# Reading a minibinder's interface with a bacterial guanylate cyclase domain-containing protein

Target, possibly one domain of the full protein: MHTDDFKRKLTVAFSADAVGYSRLMGDDETATVKTLEEYKQVMSDLILGHGGRVVDSTGDNLLGEFASVVDAVKCAVAVQNALRERNDGLCEQRRMLFRIGINLGDVIEKEGRIYGDGVNIAARLESLADPGGICVSKTVIDQIETKLPFSYEYLGKKRVKKHRKNHSLLQGAF

Starting minibinder, 72 residues: QRRRYYGGGSPEENELMDEFFAKLKKAIEKNKGKELTLEDLAKEFDPNSPALKFLYKYFDKIIPAFIKLKKQ

Folding the sequences together gives this model.
């Protein structure tokens, strides 16, 4: 594989996984596979409908890519709402909840696949989300905070000072 | 279940990213909706840990927000 075949770009990574998949499989393998296939199809249709693409859909995981941060976040909300509606029709023990992580960051693309920290961060953000929840990076929230009517629980705060000494203090704190 | 990796970074850098996110998760739990500063997060790390350099590199990009889904 030649590095000349790699394309660097800024993109939005959308990472999702099922919570408790091993337990669901252990309880009822056939029902779990059926639900997984249905929910992955719901997610794939919504991703396409919001202008994204499915990059990888192996096992209980799904990786999507969007050019628009707004579209990715709208899609994630639509996905969680759609999956909640389907889960309401299942008994508690059969419900399949997904966690979603979204990051805007640099990736390397080759042959339709994306690689790099931009994707890896999205996968980690997914693990921070509650079941049925959505976790986004600061780079994502900075793009959508004033544009979308969703409620956000911010973890971090950054207060920008007007002079350069504050930047030096961050480097020297500890 | 293995942690998913999509290329990028050395094995050592990926371990540091995992350590960072584990400590971030703990800090989120301890602070229960309070704003986290760079100083708050840094307290979770050993001052000599290579993971602390990762924090400085990525602080402004990674700090998560959770979208609260409203009842339909």
């Amino acid at each position: 594989m030649h590095t000349d075949d790699f394309k660097r770009k800024l993109t939005v990574a959308f990472s999702a996984d099922a919570v408790g998949y091993s337990r669901l499989m252990g309880d009822d393998e056939t029902a779990t596979v059926k639900t997984l296939e249905e929910y992955k199809q719901v997610m794939s249709d919504l991703i396409l409908g919001h202008g994204g693409r499915v990059v990888d859909s192996t096992g209980d995981n799904l990786l999507g890519e969007f050019a628009s941060v707004v579209d990715a976040v709208k899609c994630a909300v639509a996905v969680q709402n759609a999956l909640r509606e389907r889960n309401d029709g299942l008994c508690e023990q059969r419900r399949m909840l997904f966690r979603i992580g979204i990051n805007l960051g640099d990736v390397i693309e080759k042959e339709g696949r994306i690689y790099g920290d931009g994707v890896n961060i999205a996968a980690r953000l997914e693990s921070l989300a509650d079941p049925g929840g959505i976790c986004v990076s600061k780079t994502v929230i900075d793009q959508i905070e004033t544009k979308l009517p969703f409620s956000y629980e911010y973890l971090g705060k950054k207060r920008v000072k007007k002079h350069r000494k504050n930047h030096s203090l961050l480097q020297g704190a500890f | 279940q293995r942690r998913r990796y999509y290329g990028g970074g050395s094995p050592e850098e990926n371990e540091l990213m995992d350590e960072f996110f584990a400590k971030l998760k703990k800090a989120i739990e301890k602070n229960k909706g309070k704003e986290l500063t760079l100083e708050d997060l840094a307290k979770e790390f050993d001052p000599n840990s290579p993971a602390l350099k990762f924090l400085y590199k990525y602080f402004d990009k990674i700090i998560p927000a959770f979208i609260k889904l409203k009842k339909q």

The site has two main parts. A target helix carrying N120, I121, R124 and L128 meets the binder's opening loop and first helix. Nearby, the binder's strand, residues 64 to 67, makes backbone hydrogen bonds with the target segments around V136 and E153.

All structures and binding outcomes here come from computation, and none has been measured. Each variant is made from the parent sequence, the best design so far, and only an improvement is carried forward.

## 1. I28F/G33Y/F66R

Binder I28 rests on target L155, binder G33 grazes target E153, and binder F66 lies against target L128 and C135. Can this variant out-bind the parent sequence?

Result: No, it is predicted to tie. Both new rings touch target L155, and binder R66 forms salt bridges with target D130 and E153. Packing lost elsewhere may offset these gains.

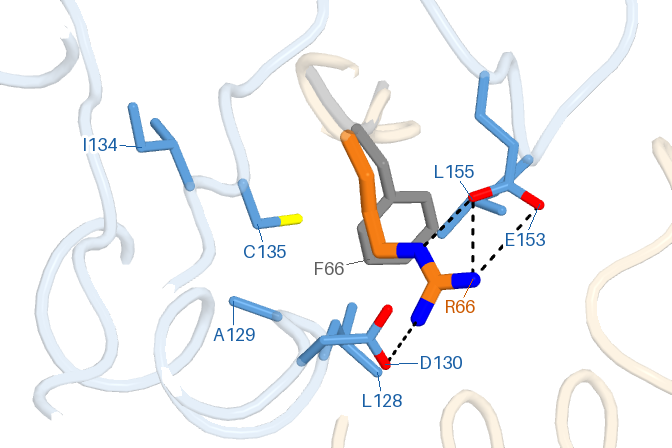
F66R near target L128, D130 and E153, with the old side chain gray, the new one orange and target residues blue. Dashes in these pictures mark polar contacts in a single prediction; the discussion ignores those that don't recur across predictions.

## 2. M17L/P64W/Q72Y

Binder M17 touches target I121 and R124, binder P64 nestles against target L128, C135 and L155, and binder Q72 hardly reaches the target. What do these replacements do to the interaction?

Result: They loosen the modelled interaction. Binder W64 keeps its backbone bond but loses proline's packing, and binder L17 leaves target I121. Tryptophan may be too bulky here, though it is not tested alone.

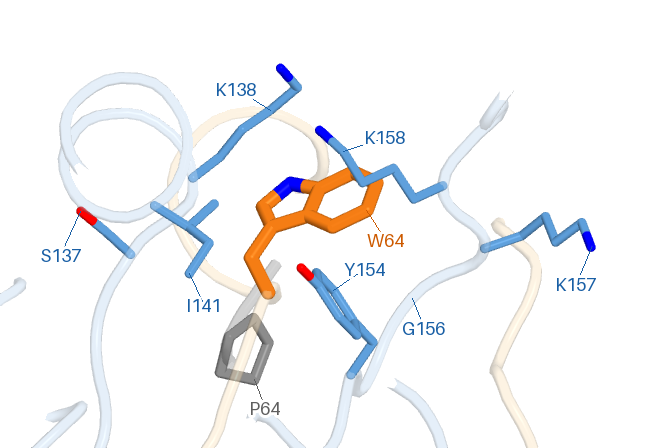
P64W near target K138, Y154 and G156.

## 3. L38A

L38, in the binder's second helix, has no lasting target contact. Is L38A a better, worse or equivalent binder?

Result: Equivalent, by prediction. Alanine also stays clear of the target, suggesting that leucine's bulk is dispensable here.

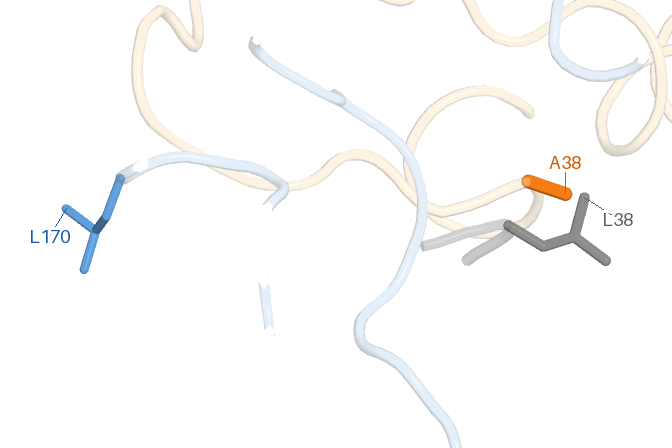
L38A with target L170.

## 4. L36D/F66D/I67V

Binder loop residue L36 touches target L155. In the binder's strand, F66 covers target L128 and C135, and I67 meets target I134, V136 and Y152. Would you expect this variant to loosen the hold?

Result: Yes, the predicted hold loosens. No reliable bound arrangement emerges. Putting carboxylates against hydrophobic surface is a plausible cause, but the replacements cannot be separated.

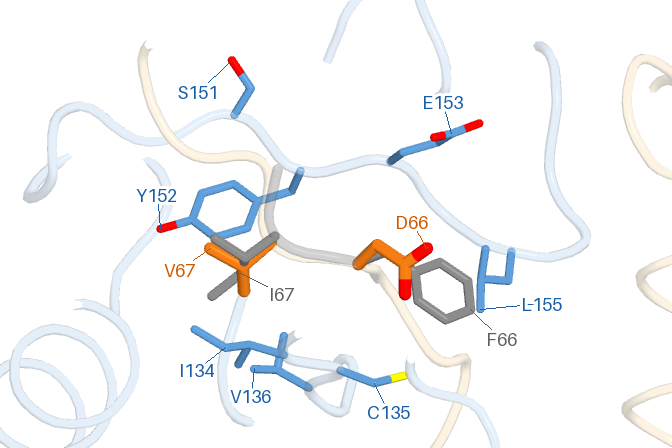
F66D/I67V near target I134, C135, V136 and E153.

## 5. F66N

Now only binder F66 changes, trading its ring on target L128 and C135 for a short amide. Can F66N out-bind the parent sequence?

Result: No, its predicted binding falls short. The model cannot place it with confidence. Asparagine is probably too small and polar to replace the ring's packing.

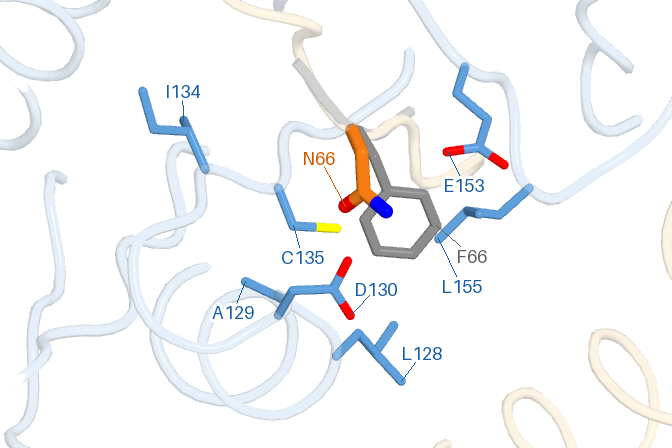
F66N near target L128, C135 and E153.

## 6. F66Q

Glutamine offers a longer amide in place of the same binder ring. What does F66Q do to the interaction?

Result: It weakens the computed interaction. Binder Q66 hydrogen-bonds to target D130 but leaves target L128 and C135. Neutral hydrogen bonds apparently do not repay the lost hydrophobic contact.

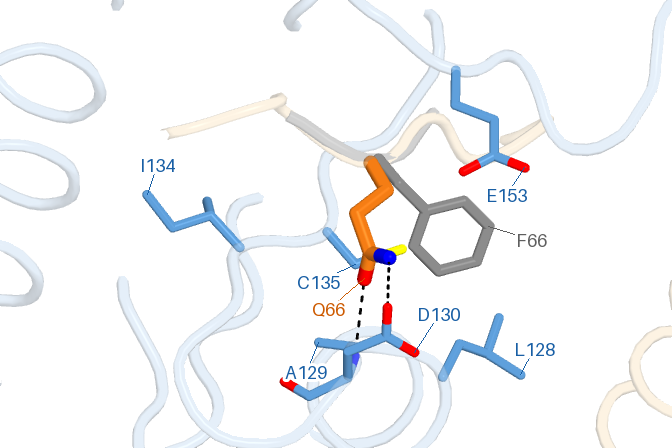
F66Q near target L128, D130 and C135.

## 7. D18E/E35D/L52F

Binder D18 pairs with target R124, binder E35 leans on target K157, and binder L52 has no regular target partner. Is this variant better, worse or equivalent?

Result: A worse binder, as modelled. Binder E18 keeps the salt bridge, and F52 stays off the interface. Binder D35 loses contact, and its neighbor L36 loses a backbone bond to target K157, so shortening this loop side chain may be responsible.

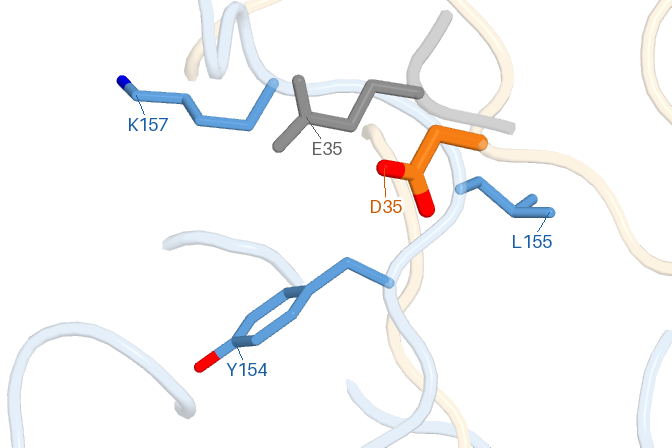
E35D near target Y154, L155 and K157.

## 8. F54I/F59Y/L69I

In the binder's third helix, F54 is off the interface and F59 brushes target K157. Binder L69 touches target V77 and Q80. Would you expect these replacements to loosen the hold?

Result: No, the predicted hold is about the same. Binder Y59 reaches target G156, while binder I69 trades target V77 for I134 and F174. Similar chemistry probably makes these exchanges tolerable.

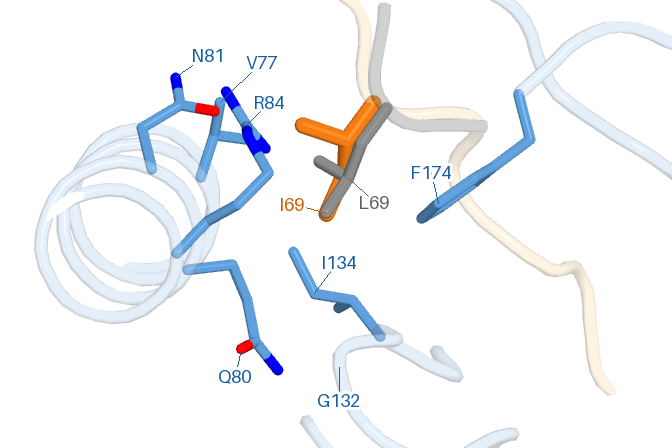
L69I near target V77, Q80, I134 and F174.

## 9. L36V/A65S/F66R

Binder L36 rests on target L155, binder A65 on target I141 and Y154, and binder F66 on target L128 and C135. Can this variant out-bind the parent sequence?

Result: Yes, it is predicted to, and it becomes the parent sequence. Binder V36 and S65 preserve the backbone bonds. Binder R66 forms salt bridges with target D130 and E153 and hydrogen-bonds to the backbone of target L128. A long cation seems suited to this acidic patch, yet F66R also appears in the tie of variant 1, so it cannot take sole credit.

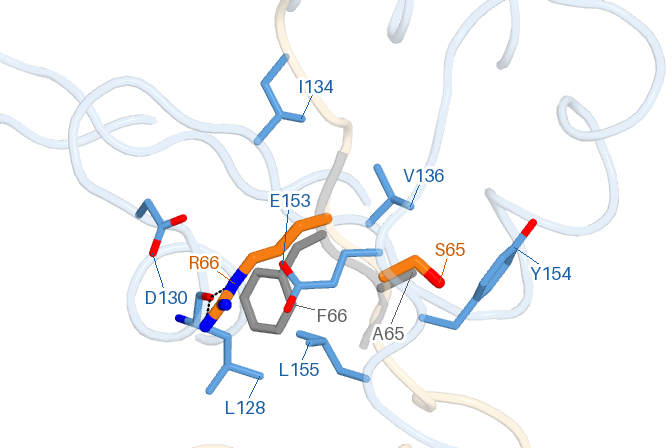
A65S/F66R near target D130, V136, E153 and Y154.

## 10. D18W

D18, in the binder's first helix, forms a salt bridge with target R124. What does D18W do to the interaction?

Result: Nothing notable; the modelled interaction holds. Tryptophan lies against target R124, and binder N14 gains a hydrogen bond to it. Together these may compensate for the lost charge pair.

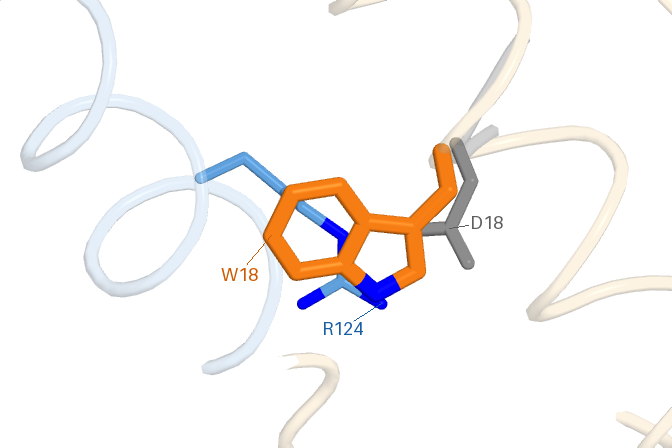
D18W with target R124.

## 11. R66K

Binder R66 engages target D130, E153 and the backbone of L128. Is R66K better, worse or equivalent?

Result: Equivalent in predicted binding. Lysine keeps the packing and the salt bridge to target D130, though not arginine's other side-chain bonds. Length and positive charge may be enough.

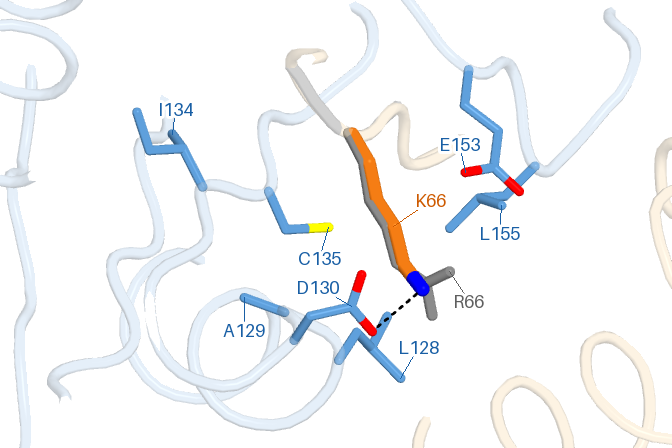
R66K near target L128, D130 and E153.

## 12. F59W

Binder F59 only skims target K157. Would you expect F59W to loosen the hold?

Result: No, it tightens the predicted hold and joins the parent sequence. Binder W59 settles on target G156 and hydrogen-bonds to the backbone of target K157. Glycine leaves the backbone accessible, which probably suits a broad ring bearing an NH donor.

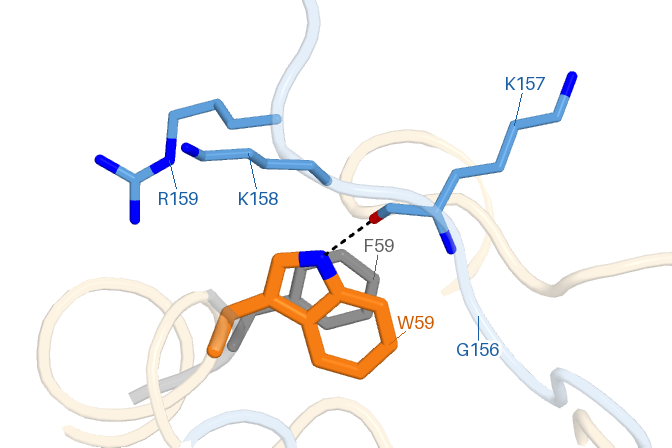
F59W near target G156, K157 and K158.

## 13. W59D/K61Q/R66H

Binder W59 holds target G156 and K157, binder K61 meets target K138 and T139, and binder R66 pairs with target D130 and E153. Can this variant out-bind the parent sequence?

Result: No, it is predicted to fall far short. Binder D59 loses contact, H66 makes neither salt bridge, and Q61 drops a backbone bond to target T139. Weakening several attachments at once likely explains the large loss.

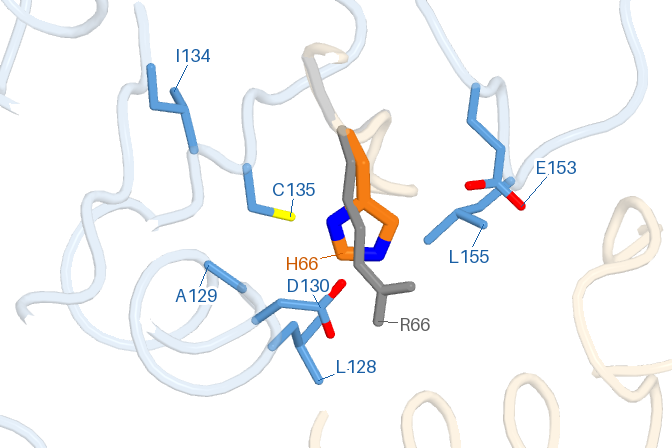
R66H near target D130, C135, E153 and L155.

## 14. R3K/E13Y/K26A

Binder R3, in the opening loop, and E13 and K26, in the first helix, lack persistent target contacts. What does replacing them do to the interaction?

Result: Little; the computed interaction holds. Binder Y13 gains a hydrogen bond to target D117, while binder K3 and A26 add little or no contact. An extra bond need not bring an overall gain.

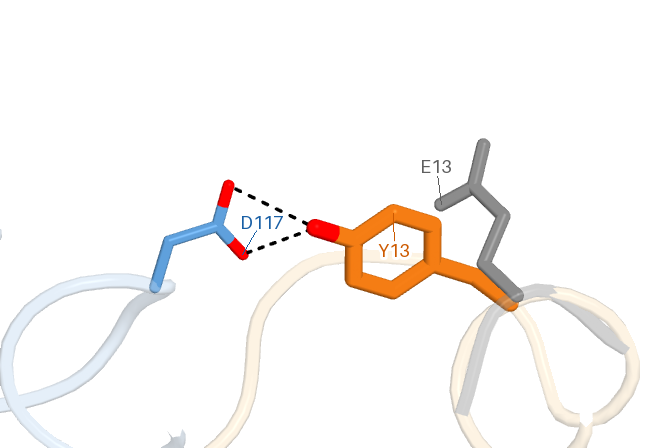
E13Y with target D117.

## 15. R2P/N14L/I63A

Binder R2 pairs with target D60, binder N14 grazes target N120 and R124, and binder I63 touches target K138, G156 and K158. Is this variant better, worse or equivalent?

Result: Equivalent, as predicted. The salt bridge disappears, but binder A63 keeps its backbone bond to target K138, and its neighbors gain backbone bonds. Position 63 may work mainly through its backbone.

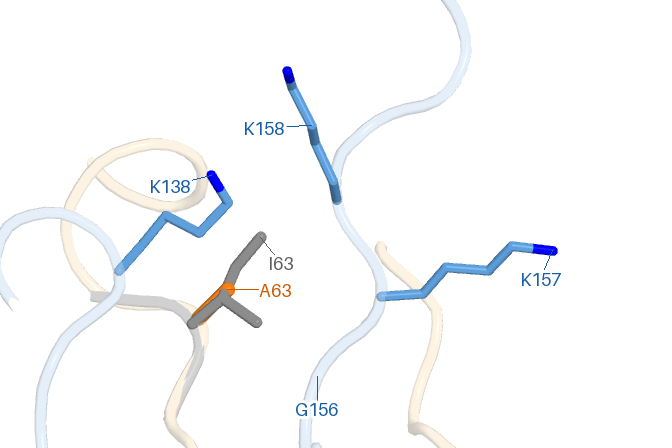
I63A near target K138, G156 and K158.

## 16. Y5N/G9S/M17Y

Binder loop residues Y5 and G9 have no stable target partners, while binder M17 lies against target N120, I121 and R124. Would you expect this variant to loosen the hold?

Result: No, the modelled hold tightens, and all three replacements enter the parent sequence. Binder Y17 hydrogen-bonds to target D117 while still touching N120 and R124. Binder N5 and S9 make little or no contact, so tyrosine is a plausible contributor, but loop effects cannot be excluded.

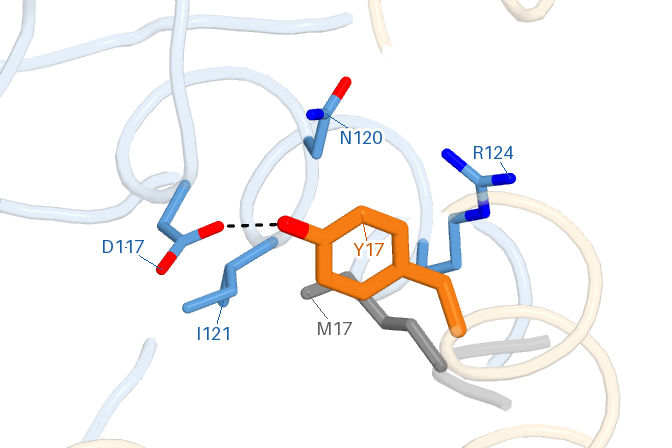
M17Y near target D117, N120, I121 and R124.

## 17. R2D/E35Q/I63Y

Binder R2 now has no firm target contact. Binder E35 touches target Y154, G156 and K157, and binder I63 touches target K138, G156 and K158. Can this variant out-bind the parent sequence?

Result: No, the prediction is a tie. Binder Q35 stays on the same target segment, and binder Y63 adds a hydrogen bond to the backbone of target K158. Position 63 again seems permissive.

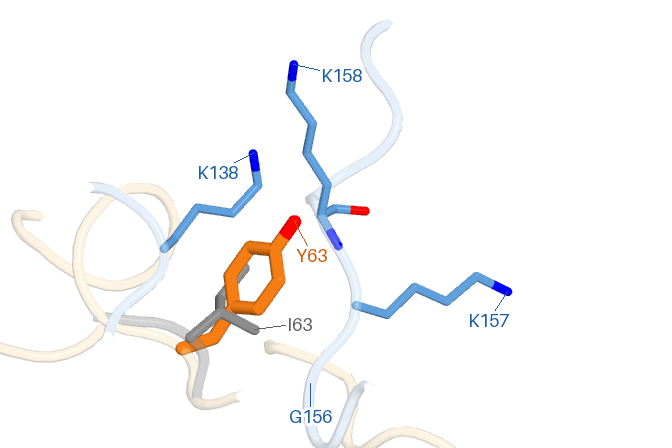
I63Y near target K138, G156, K157 and K158.

## 18. E35K/Y56L/K70R

Binder E35 lies along target Y154, G156 and K157. Binder Y56 and K70 make backbone hydrogen bonds to target R159 and R84, respectively. What do these replacements do to the interaction?

Result: Nothing notable; the predicted interaction holds. Binder L56 keeps its bond, while R70 only brushes target R84. Binder K35 retains the packing despite reversed charge, suggesting that reach matters more than charge there.

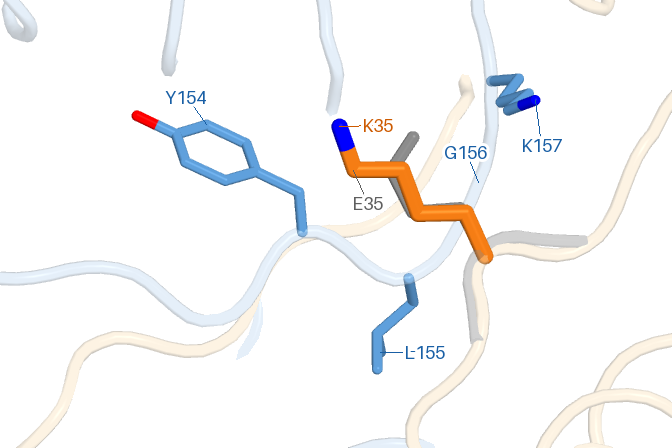
E35K near target Y154, G156 and K157.

## What this target wants from a binder

The best design is variant 16, which carries Y5N/G9S/M17Y/L36V/F59W/A65S/F66R. It is predicted to bind far better than the start, with a confidently modelled interface.

Final sequence: QRRRNYGGSSPEENELYDEFFAKLKKAIEKNKGKEVTLEDLAKEFDPNSPALKFLYKYWDKIIPSRIKLKKQ

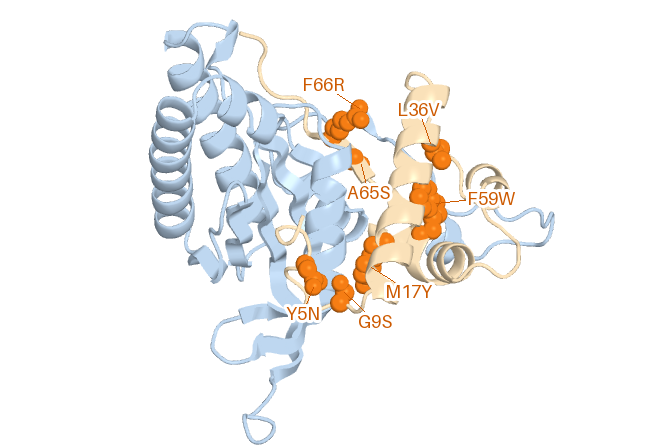
The whole final complex, with the target pale blue, the binder pale orange and side chains that differ from the start as orange spheres.

The predictions favor a binder strand at 64 to 67 that pairs with the target's backbone, with compact proline at 64, a small residue at 65 and hydrophobic isoleucine at 67. At binder 66 they favor arginine or lysine, which combine packing with a salt bridge to the target's acidic patch; phenylalanine also serves.

Along the target loop at L155 to K158, they favor tryptophan at binder 59, the only improvement isolated to one replacement. Binder 36 appears to suit a hydrophobic side chain, and 35 a long one of any charge. Against the target helix, the best design uses binder Y17 for packing and a hydrogen bond, with hydrophobic F21, L24 and I28 covering target L128. Binder 18, 38 and 63 appear tolerant.

The predictions argue against neutral amides at binder 66. Less certainly, because these replacements come in groups, they also disfavor aspartate at 35, 36, 59 or 66, histidine at 66 and a bulky ring at 64.